# A minibinder against spore coat protein GerQ

The starting design is a 63-residue minibinder that lays one strand along a strand of its target, the spore coat protein GerQ from Paenibacillus cellulosilyticus, and rests a helix against a target helix.

Target sequence: MGEAKRTIRRNEKRRRNRNRIRMMGYQRWLQSVRGNLATFYMTYPNNSQWNARSFTGVIVSTGKDHVVIQDEATGRTEMLLYRNLDYVTIDLIF

Starting binder: DEEVFYARPFLVPFDDGEPVLKVVVSISEDADDEDPEELLELLKELKEKAKAKKVRLELFFED

Here is the predicted structure of the unmutated complex.
């Protein structure tokens, strides 16, 4: 299948406060996709036996250091810390 | 013009027989004024051009 490499550009004038920017980036981006089904791939380094897990649910809310998702079938709610987040996949509805 | 994130779209042939546009996006930690709505509009345009039934977005936030 064909692939296209695309870079999205923004006029960036400001700088780095690495920790603040990263936390704000997660919250702002995840807030924009609330209501969509997503899978969060997490790594927990202090669990030496099995330290990688994934969590699937609809994005309900976002905070400064966490996201809350809900399994639609059971209503179960999960709070996931950005500190442990590797990446997220989101199924977008247009 | 400065690029603040990297998007790599590609069409996977099937997800239960339907074409799915998978887009991988890496967001720079230096981008504190990024506008996620601009990405969403781009994804809609790419979906239409690829004639895909849905978009699966993978987001990475770089250290």
């Amino acid at each position: 299948m064909g692939e296209a490499k695309r870079t999205i550009r923004r006029n960036e004038k400001r700088r780095r406060n690495r920790n603040r920017i990263r936390m704000m980036g997660y919250q702002r981006w995840l807030q924009s996709v609330r209501g969509n089904l997503a899978t969060f791939y997490m790594t927990y380094p202090n669990n030496s036996q099995w330290n990688a897990r994934s969590f699937t649910g609809v994005i309900v809310s976002t905070g400064k250091d966490h996201v809350v998702i809900q399994d639609e079938a059971t209503g179960r709610t999960e709070m996931l810390l950005y500190r442990n987040l590797d990446y997220v996949t989101i199924d977008l509805i247009f | 013009d400065e690029e603040v994130f990297y998007a790599r779209p590609f069409l996977v042939p099937f997800d239960d027989g339907e074409p799915v546009l998978k887009v991988v996006v890496s967001i720079s930690e230096d981008a504190d004024d990024e506008d996620p709505e601009e990405l969403l509009e781009l994804l809609k345009e790419l979906k239409e051009k690829a004639k895909a039934k849905k978009v699966r977005l993978e987001l990475f936030f770089e250290d």

On the binder's third strand, V55, L57 and L59 form backbone hydrogen bonds with target L92, I90 and V88, while R56 makes a salt bridge with target D91. The binder's helix runs from target R28 and W29 to F94, and binder loop residues I27 and F61 also lean on W29.

All structures and outcomes here are computed rather than measured, with each effect drawn from a comparison of predicted interfaces. Each variant is built on, and judged against, the best design so far, called the reference.

## The loops at the target helix and the chain ends

The first variant is I27->V + P36->I + F61->Q. All three original residues touch target W29, with P36 also meeting target R28 and S32, and F61 target G25 and Y26. With these swaps in place, the binder is predicted to outbind the starting design, and it becomes the reference.

The pose shifts. V27 lies against target G25, Y26 and W29, I36 against R28 and W29, and Q61 makes a backbone hydrogen bond to Y26. Binder V25 and A31 also reach W29, and A31 bonds to target R28, though binder F60 draws back from target Y87. A closer fit around the target helix may explain the gain, but no single swap can be credited.

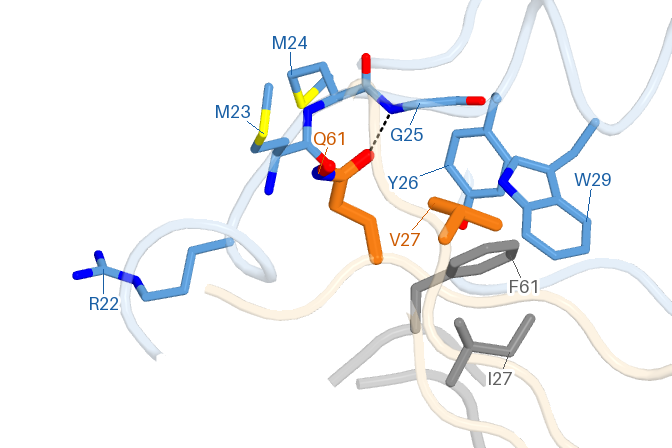
F61->Q and I27->V near target G25, Y26 and W29, with old side chains gray, new ones orange and target residues blue. In every panel, a dashed line is a polar contact in that particular model; the text goes by what most predictions agree on, which may be fewer bonds.

In E2->L + E3->W + V27->H, E2 starts out grazing target R10, E3 resting on target I8, R9 and R10, and V27 on the target helix. With these swaps introduced, predicted affinity falls sharply. The binder cannot be placed reliably, so its new contacts are unknown. A larger, polar histidine may fit poorly at 27, or the binder may miss two acidic groups beside an arginine-rich stretch.

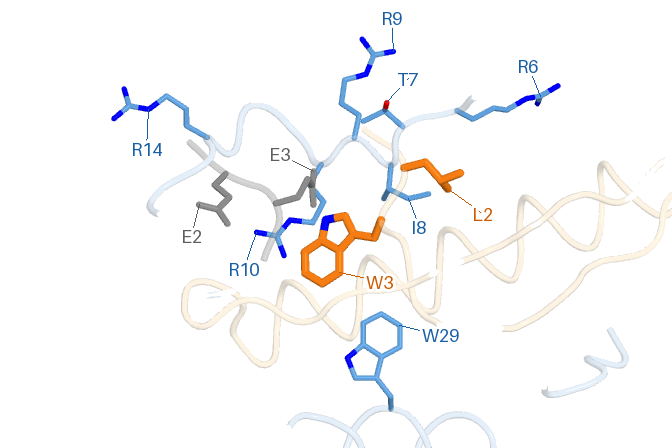
E2->L and E3->W, laid onto the reference pose, near target I8, R9 and R10.

D1->E + R8->A + D63->Q alters both chain ends and the first strand. D1 and R8 have no lasting target contact, and D63 only brushes target R22. This form of the binder is expected to grip the target less tightly. None of the new residues holds a contact. Removing a negative charge near R22 could matter, but the contacts explain little.

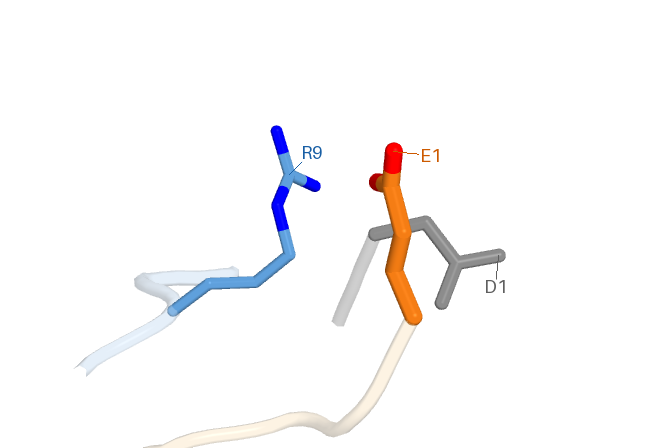
D1->E near target R9, with the reference laid onto the new pose.

## The paired strand and its surroundings

F10->L + L40->M + F60->Y involves lightly engaged positions. F10 has no steady partner, L40 skims target S32, V33, L92 and F94, and F60 skims target Y26, D86 and Y87. Binding-wise, the variant is predicted to be impaired. M40 no longer reaches L92, while L10 and Y60 behave like their predecessors. Such small differences leave the cause unclear.

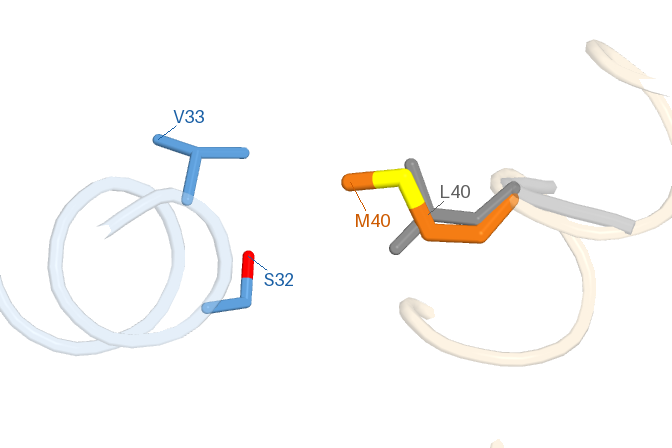
L40->M beside target S32 and V33, with the reference laid onto the new pose.

E58->D + E62->W shortens a strand residue lying across target Y87 and T89 and enlarges a loop residue with no stable contact. In the prediction, this pair greatly weakens binding. D58 hydrogen-bonds to T89 but leaves Y87, which binder F60 picks up, and W62 finds no partner. Binder F5 and V25 lose target W29, and V27 loses target Y26. The shorter reach at 58 and the loosening at the target helix are both plausible causes.

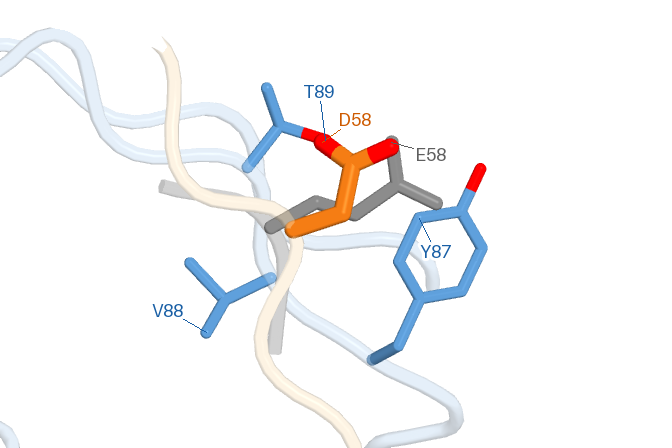
E58->D beside target Y87, V88 and T89, with the reference laid onto the new pose.

L40->H + F60->G returns to two residues that lightly touch the target, around its V33 and Y87 respectively. Should these swaps be adopted, the target is expected to be held far more weakly. No dependable pose emerges. Histidine brings polarity to a mostly hydrophobic patch, and glycine tends to destabilize strands, so either could be responsible.

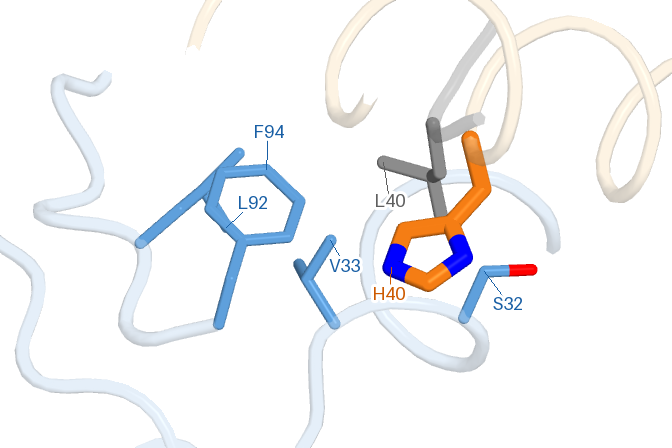
L40->H, laid onto the reference pose, near target S32, V33, L92 and F94.

In F10->R + S26->W + R56->E, only R56 starts with steady contacts, resting on target T89 and pairing with D91. With these swaps in place, the modelled binder underperforms the reference by a wide margin, and its position is uncertain. Repulsion between E56 and target D91 is a reasonable guess, although the other swaps could disturb the binder's own sheet.

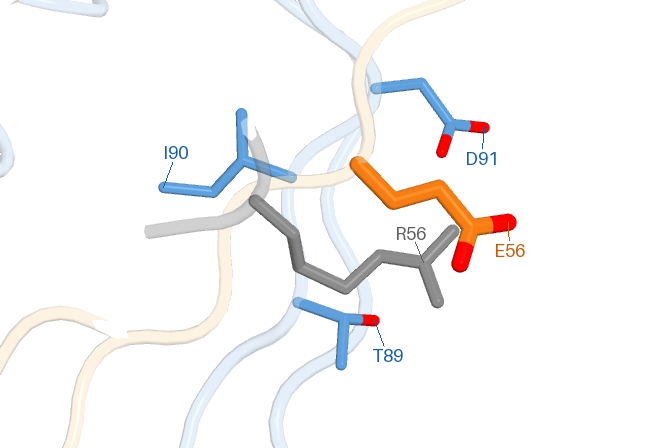
R56->E beside target T89, I90 and D91.

A31->G + V55->S spans two parts of the interface. A31 touches target W29 and makes a backbone hydrogen bond to R28, while V55 pairs with target L92 and nestles against it and F94. With both swaps introduced, computed affinity drops steeply. There is no trustworthy pose to inspect. Both swaps remove nonpolar surface, which may loosen the loop and the end of the strand pairing.

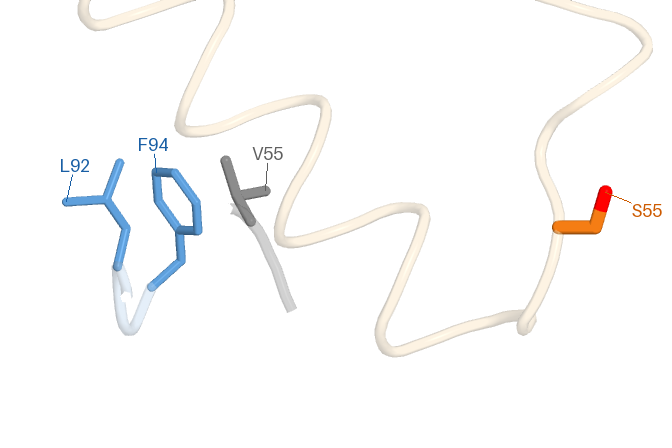
V55->S, laid onto the reference pose, beside target L92 and F94.

F5->M + F60->M replaces one ring that sits on target I8 and W29 and another that grazes target Y26, D86 and Y87. This form is predicted to grip the target about as tightly, and the reference stays. In a shifted pose, M5 disengages, M60 remains marginal and binder Q61 stops resting on Y26. Binder L40 and L59 gain target V33 and L30 respectively, perhaps offsetting those losses.

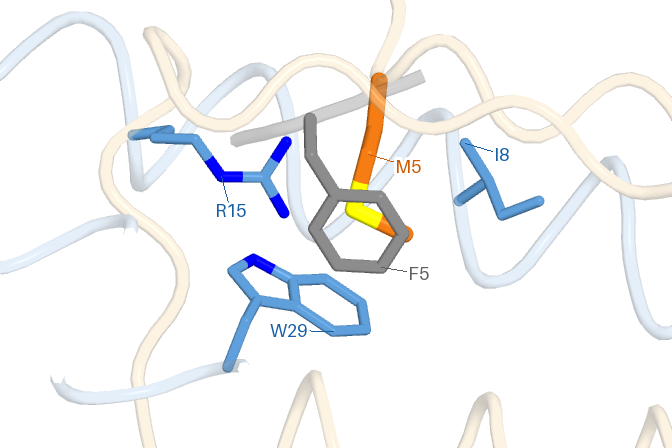
F5->M near target I8, R15 and W29, with the reference laid onto the new pose.

P9->T + A31->M + R56->K changes a proline that brushes target A4 and K5, the alanine at target R28 and W29, and the arginine at target T89 and D91. Binding-wise, the variant is severely impaired in the prediction. It has no reliable placement, and the swaps cannot be separated here. Lysine keeps the charge at 56 but may not reproduce the hydrogen bonding of arginine.

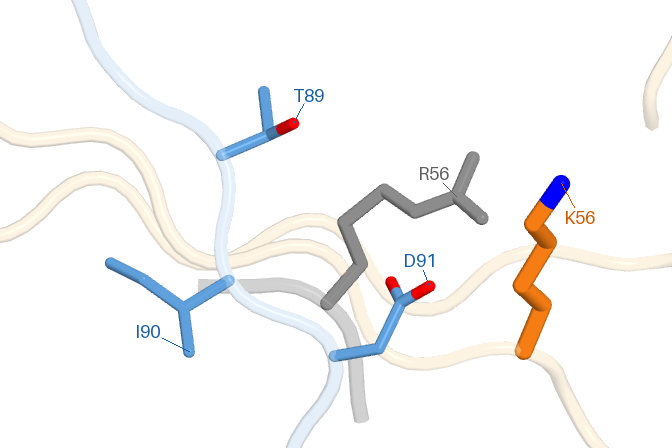
R56->K, laid onto the reference pose, beside target T89, I90 and D91.

## Around target R28 and W29

E29->Y acts alone on a loop residue that contacts target M24 and makes a backbone hydrogen bond to target R28. As modelled, this swap weakens binding. Binder Y29 lies against target R22 instead, and that contact apparently does not make up for the lost ones.

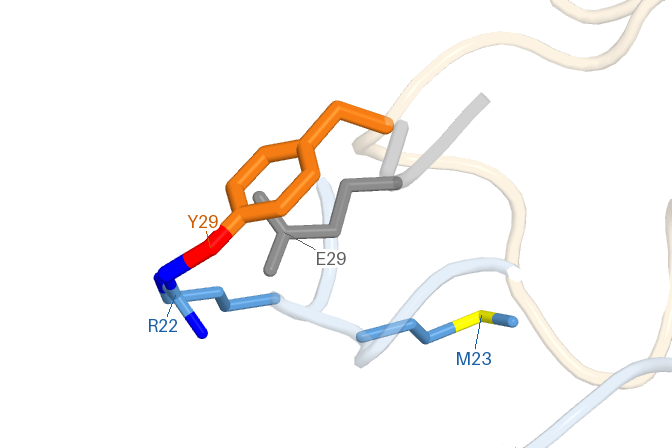
E29->Y near target R22 and M23, with the reference laid onto the new pose.

F5->L puts a smaller hydrophobic residue in place of the ring on target I8 and W29. Should it be adopted, the target is predicted to be held about equally tightly, so the reference stands. The pose moves, and L5 keeps W29 while giving up I8. Together with the methionine variant, this suggests that position 5 does not need a ring.

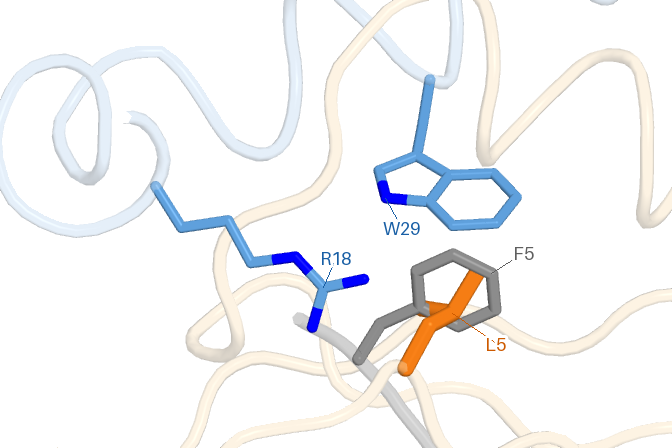
F5->L near target R18 and W29, with the reference laid onto the new pose.

A31->M, now by itself, lengthens the residue that touches target W29 and bonds to R28. With it in place, the binder is predicted to outbind the reference, and the swap is carried forward.

M31 stays on W29, though the bond to R28 is absent from this model. Binder L57 gains W29 as F5 leaves it, and binder L40 settles on target V33. The longer, flexible side chain probably improves hydrophobic packing around the tryptophan. The earlier loss with P9->T + A31->M + R56->K therefore points to the other two swaps, or to the combination.

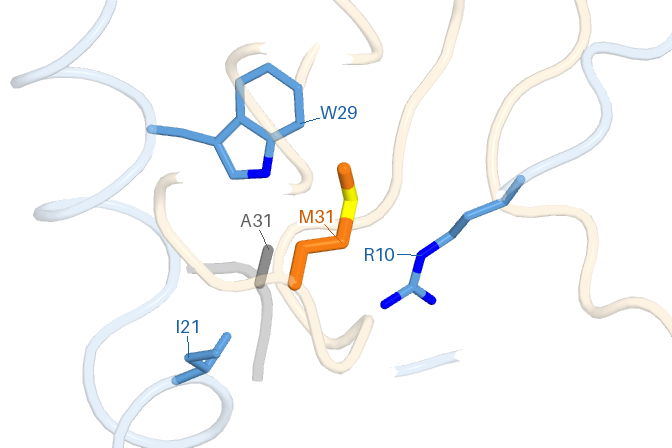
A31->M near target R10, I21 and W29.

In A7->W + D30->E, A7 initially skims target T7 and I8, while D30 touches target R18 and makes a backbone hydrogen bond to R10. With the pair introduced, predicted affinity holds roughly steady, and neither swap is kept. The binder repositions, with W7 grazing target E3, E30 meeting target I21 and V4 reaching target N11. These contacts seem to be exchangeable at little cost.

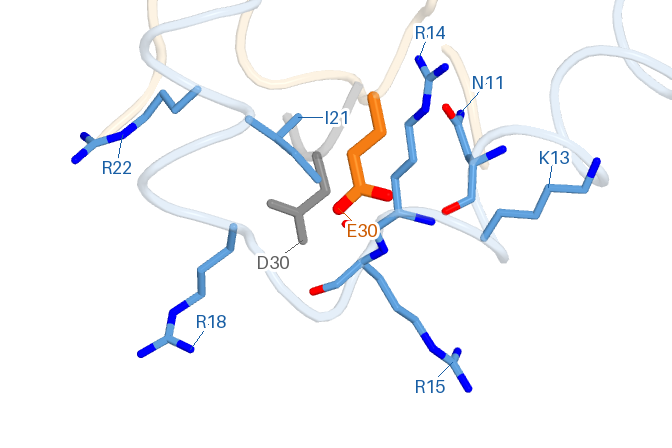
D30->E near target N11, R18, I21 and R22.

D33->L removes the charge from a helix residue that lies against target R28 and forms a salt bridge with it. The leucine form is expected to grip the target about as tightly and is not retained. L33 still contacts R28 in an altered pose, and binder L39 loses target I8. The salt bridge appears dispensable, perhaps because leucine can lie along the nonpolar part of the arginine.

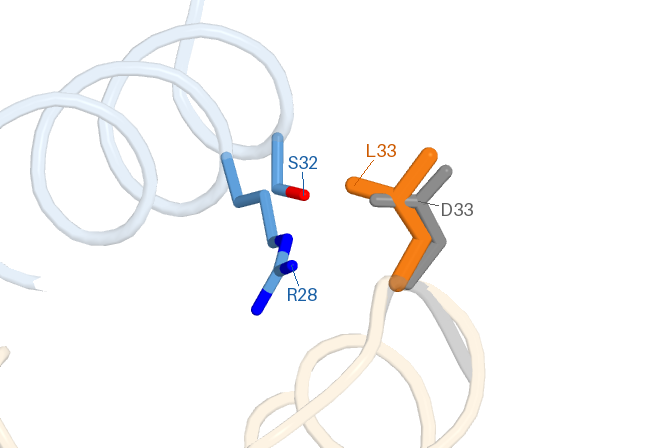
D33->L beside target R28 and S32, with the reference laid onto the new pose.

I36->L + L42->Y changes two helix residues, the first seated on target R28 and W29 and the second on target I8. Binding-wise, the variant is predicted to be heavily impaired. No pose is convincing enough to show why. The different branching of leucine may fit W29 poorly, or tyrosine may be too bulky at 42.

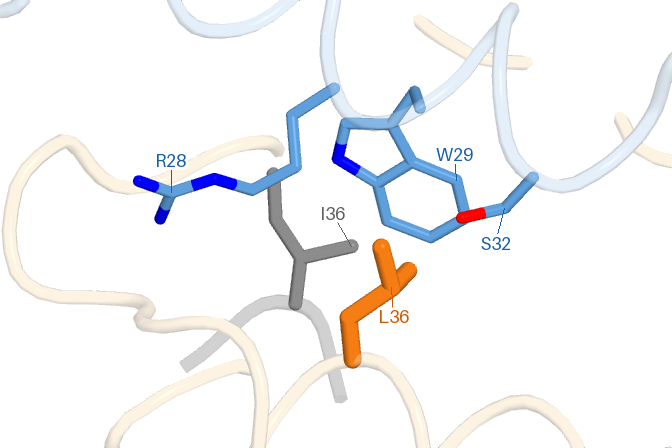
I36->L beside target R28, W29 and S32.

## The flanks at target R22 and Y87

P9->I + S28->D replaces two residues with only glancing contacts, P9 at target A4 and K5 and S28 at target R22. In the prediction, this pair strengthens binding, and the variant becomes the reference.

Binder D28 forms a salt bridge with R22, whereas I9 has no steady contact. Binder V27 and Q61 also close on R22, and L40 gains target W29 as V27 leaves it. Binder D33 loses its salt bridge to target R28, and L39 loses target I8. The new charge pair is the likeliest explanation, but I9 could contribute through the binder's fold.

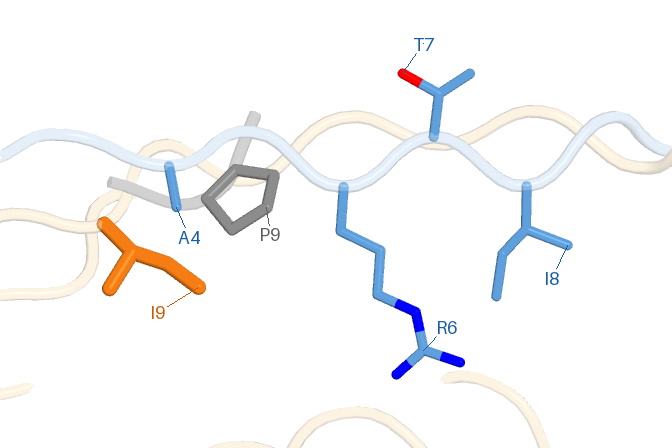
P9->I near target A4, R6, T7 and I8.

E38->K + E58->L replaces a helix glutamate with no lasting target contact and the strand glutamate on target Y87 and T89. Should these swaps be adopted, the target is expected to be held about equally tightly, so they are not carried forward. K38 stays unengaged and L58 keeps both contacts. Binder D30 gains a salt bridge with target R28, and Q61 rests on target Y26. Set beside the aspartate variant, this suggests that fit against Y87 matters more than charge at 58.

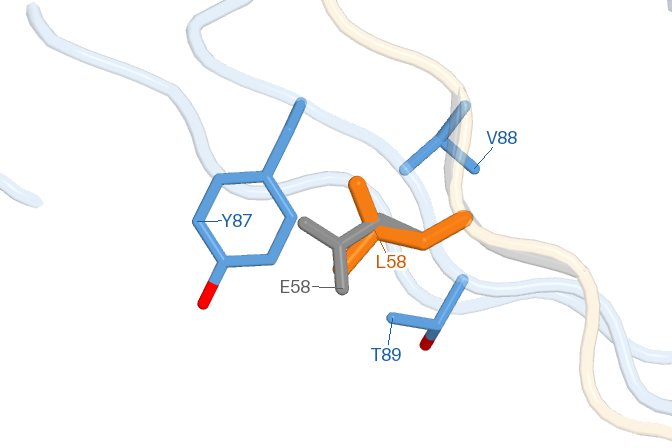
E58->L beside target Y87, V88 and T89.

## The whole interface

The best design overall carries P9->I + I27->V + S28->D + A31->M + P36->I + F61->Q. It is predicted to bind far better than the starting design, and its interface is modelled with confidence.

Final binder: DEEVFYARIFLVPFDDGEPVLKVVVSVDEDMDDEDIEELLELLKELKEKAKAKKVRLELFQED

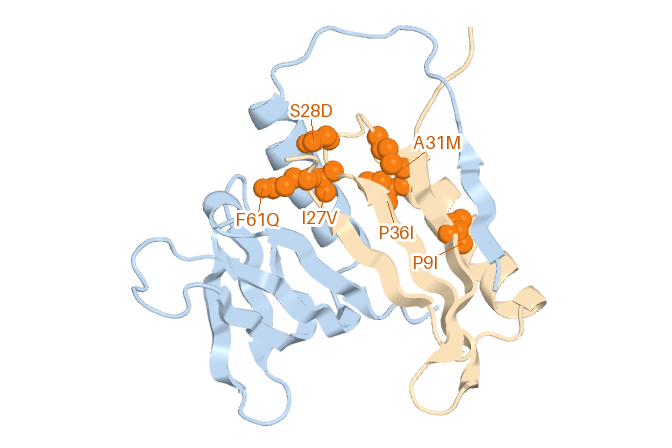
The final complex, with the target pale blue, the binder pale orange and side chains that differ from the start as orange spheres.

The predictions favor a binder that pairs with the target's strand through hydrophobic V55, L57 and L59, with R56 facing target D91. Position 58 accepts glutamate or leucine across target Y87 and T89, and binder K44 and K47 lie against target F94.

Around target W29, they favor nonpolar side chains at binder positions 25, 31, 36, 39, 40, 57 and 59. Methionine at 31, which shows the backbone hydrogen bond to target R28 in the final model, is the only gain traced to a single swap. Near target R22 and Y26, the preferred arrangement has a compact V27, a hydrogen-bonding Q61, and acidic D28 and D63 pairing with the arginine.

Binder positions 5, 7, 30, 33 and 38 tolerate the swaps tried, while tyrosine at 29 is disfavored on its own. The other cautions come from combined swaps and are less certain: the predictions argue against replacing R56, putting serine, aspartate or glycine into the paired strand, placing histidine at 27 or 40, and reshaping the helix side chains at 36 and 42 together.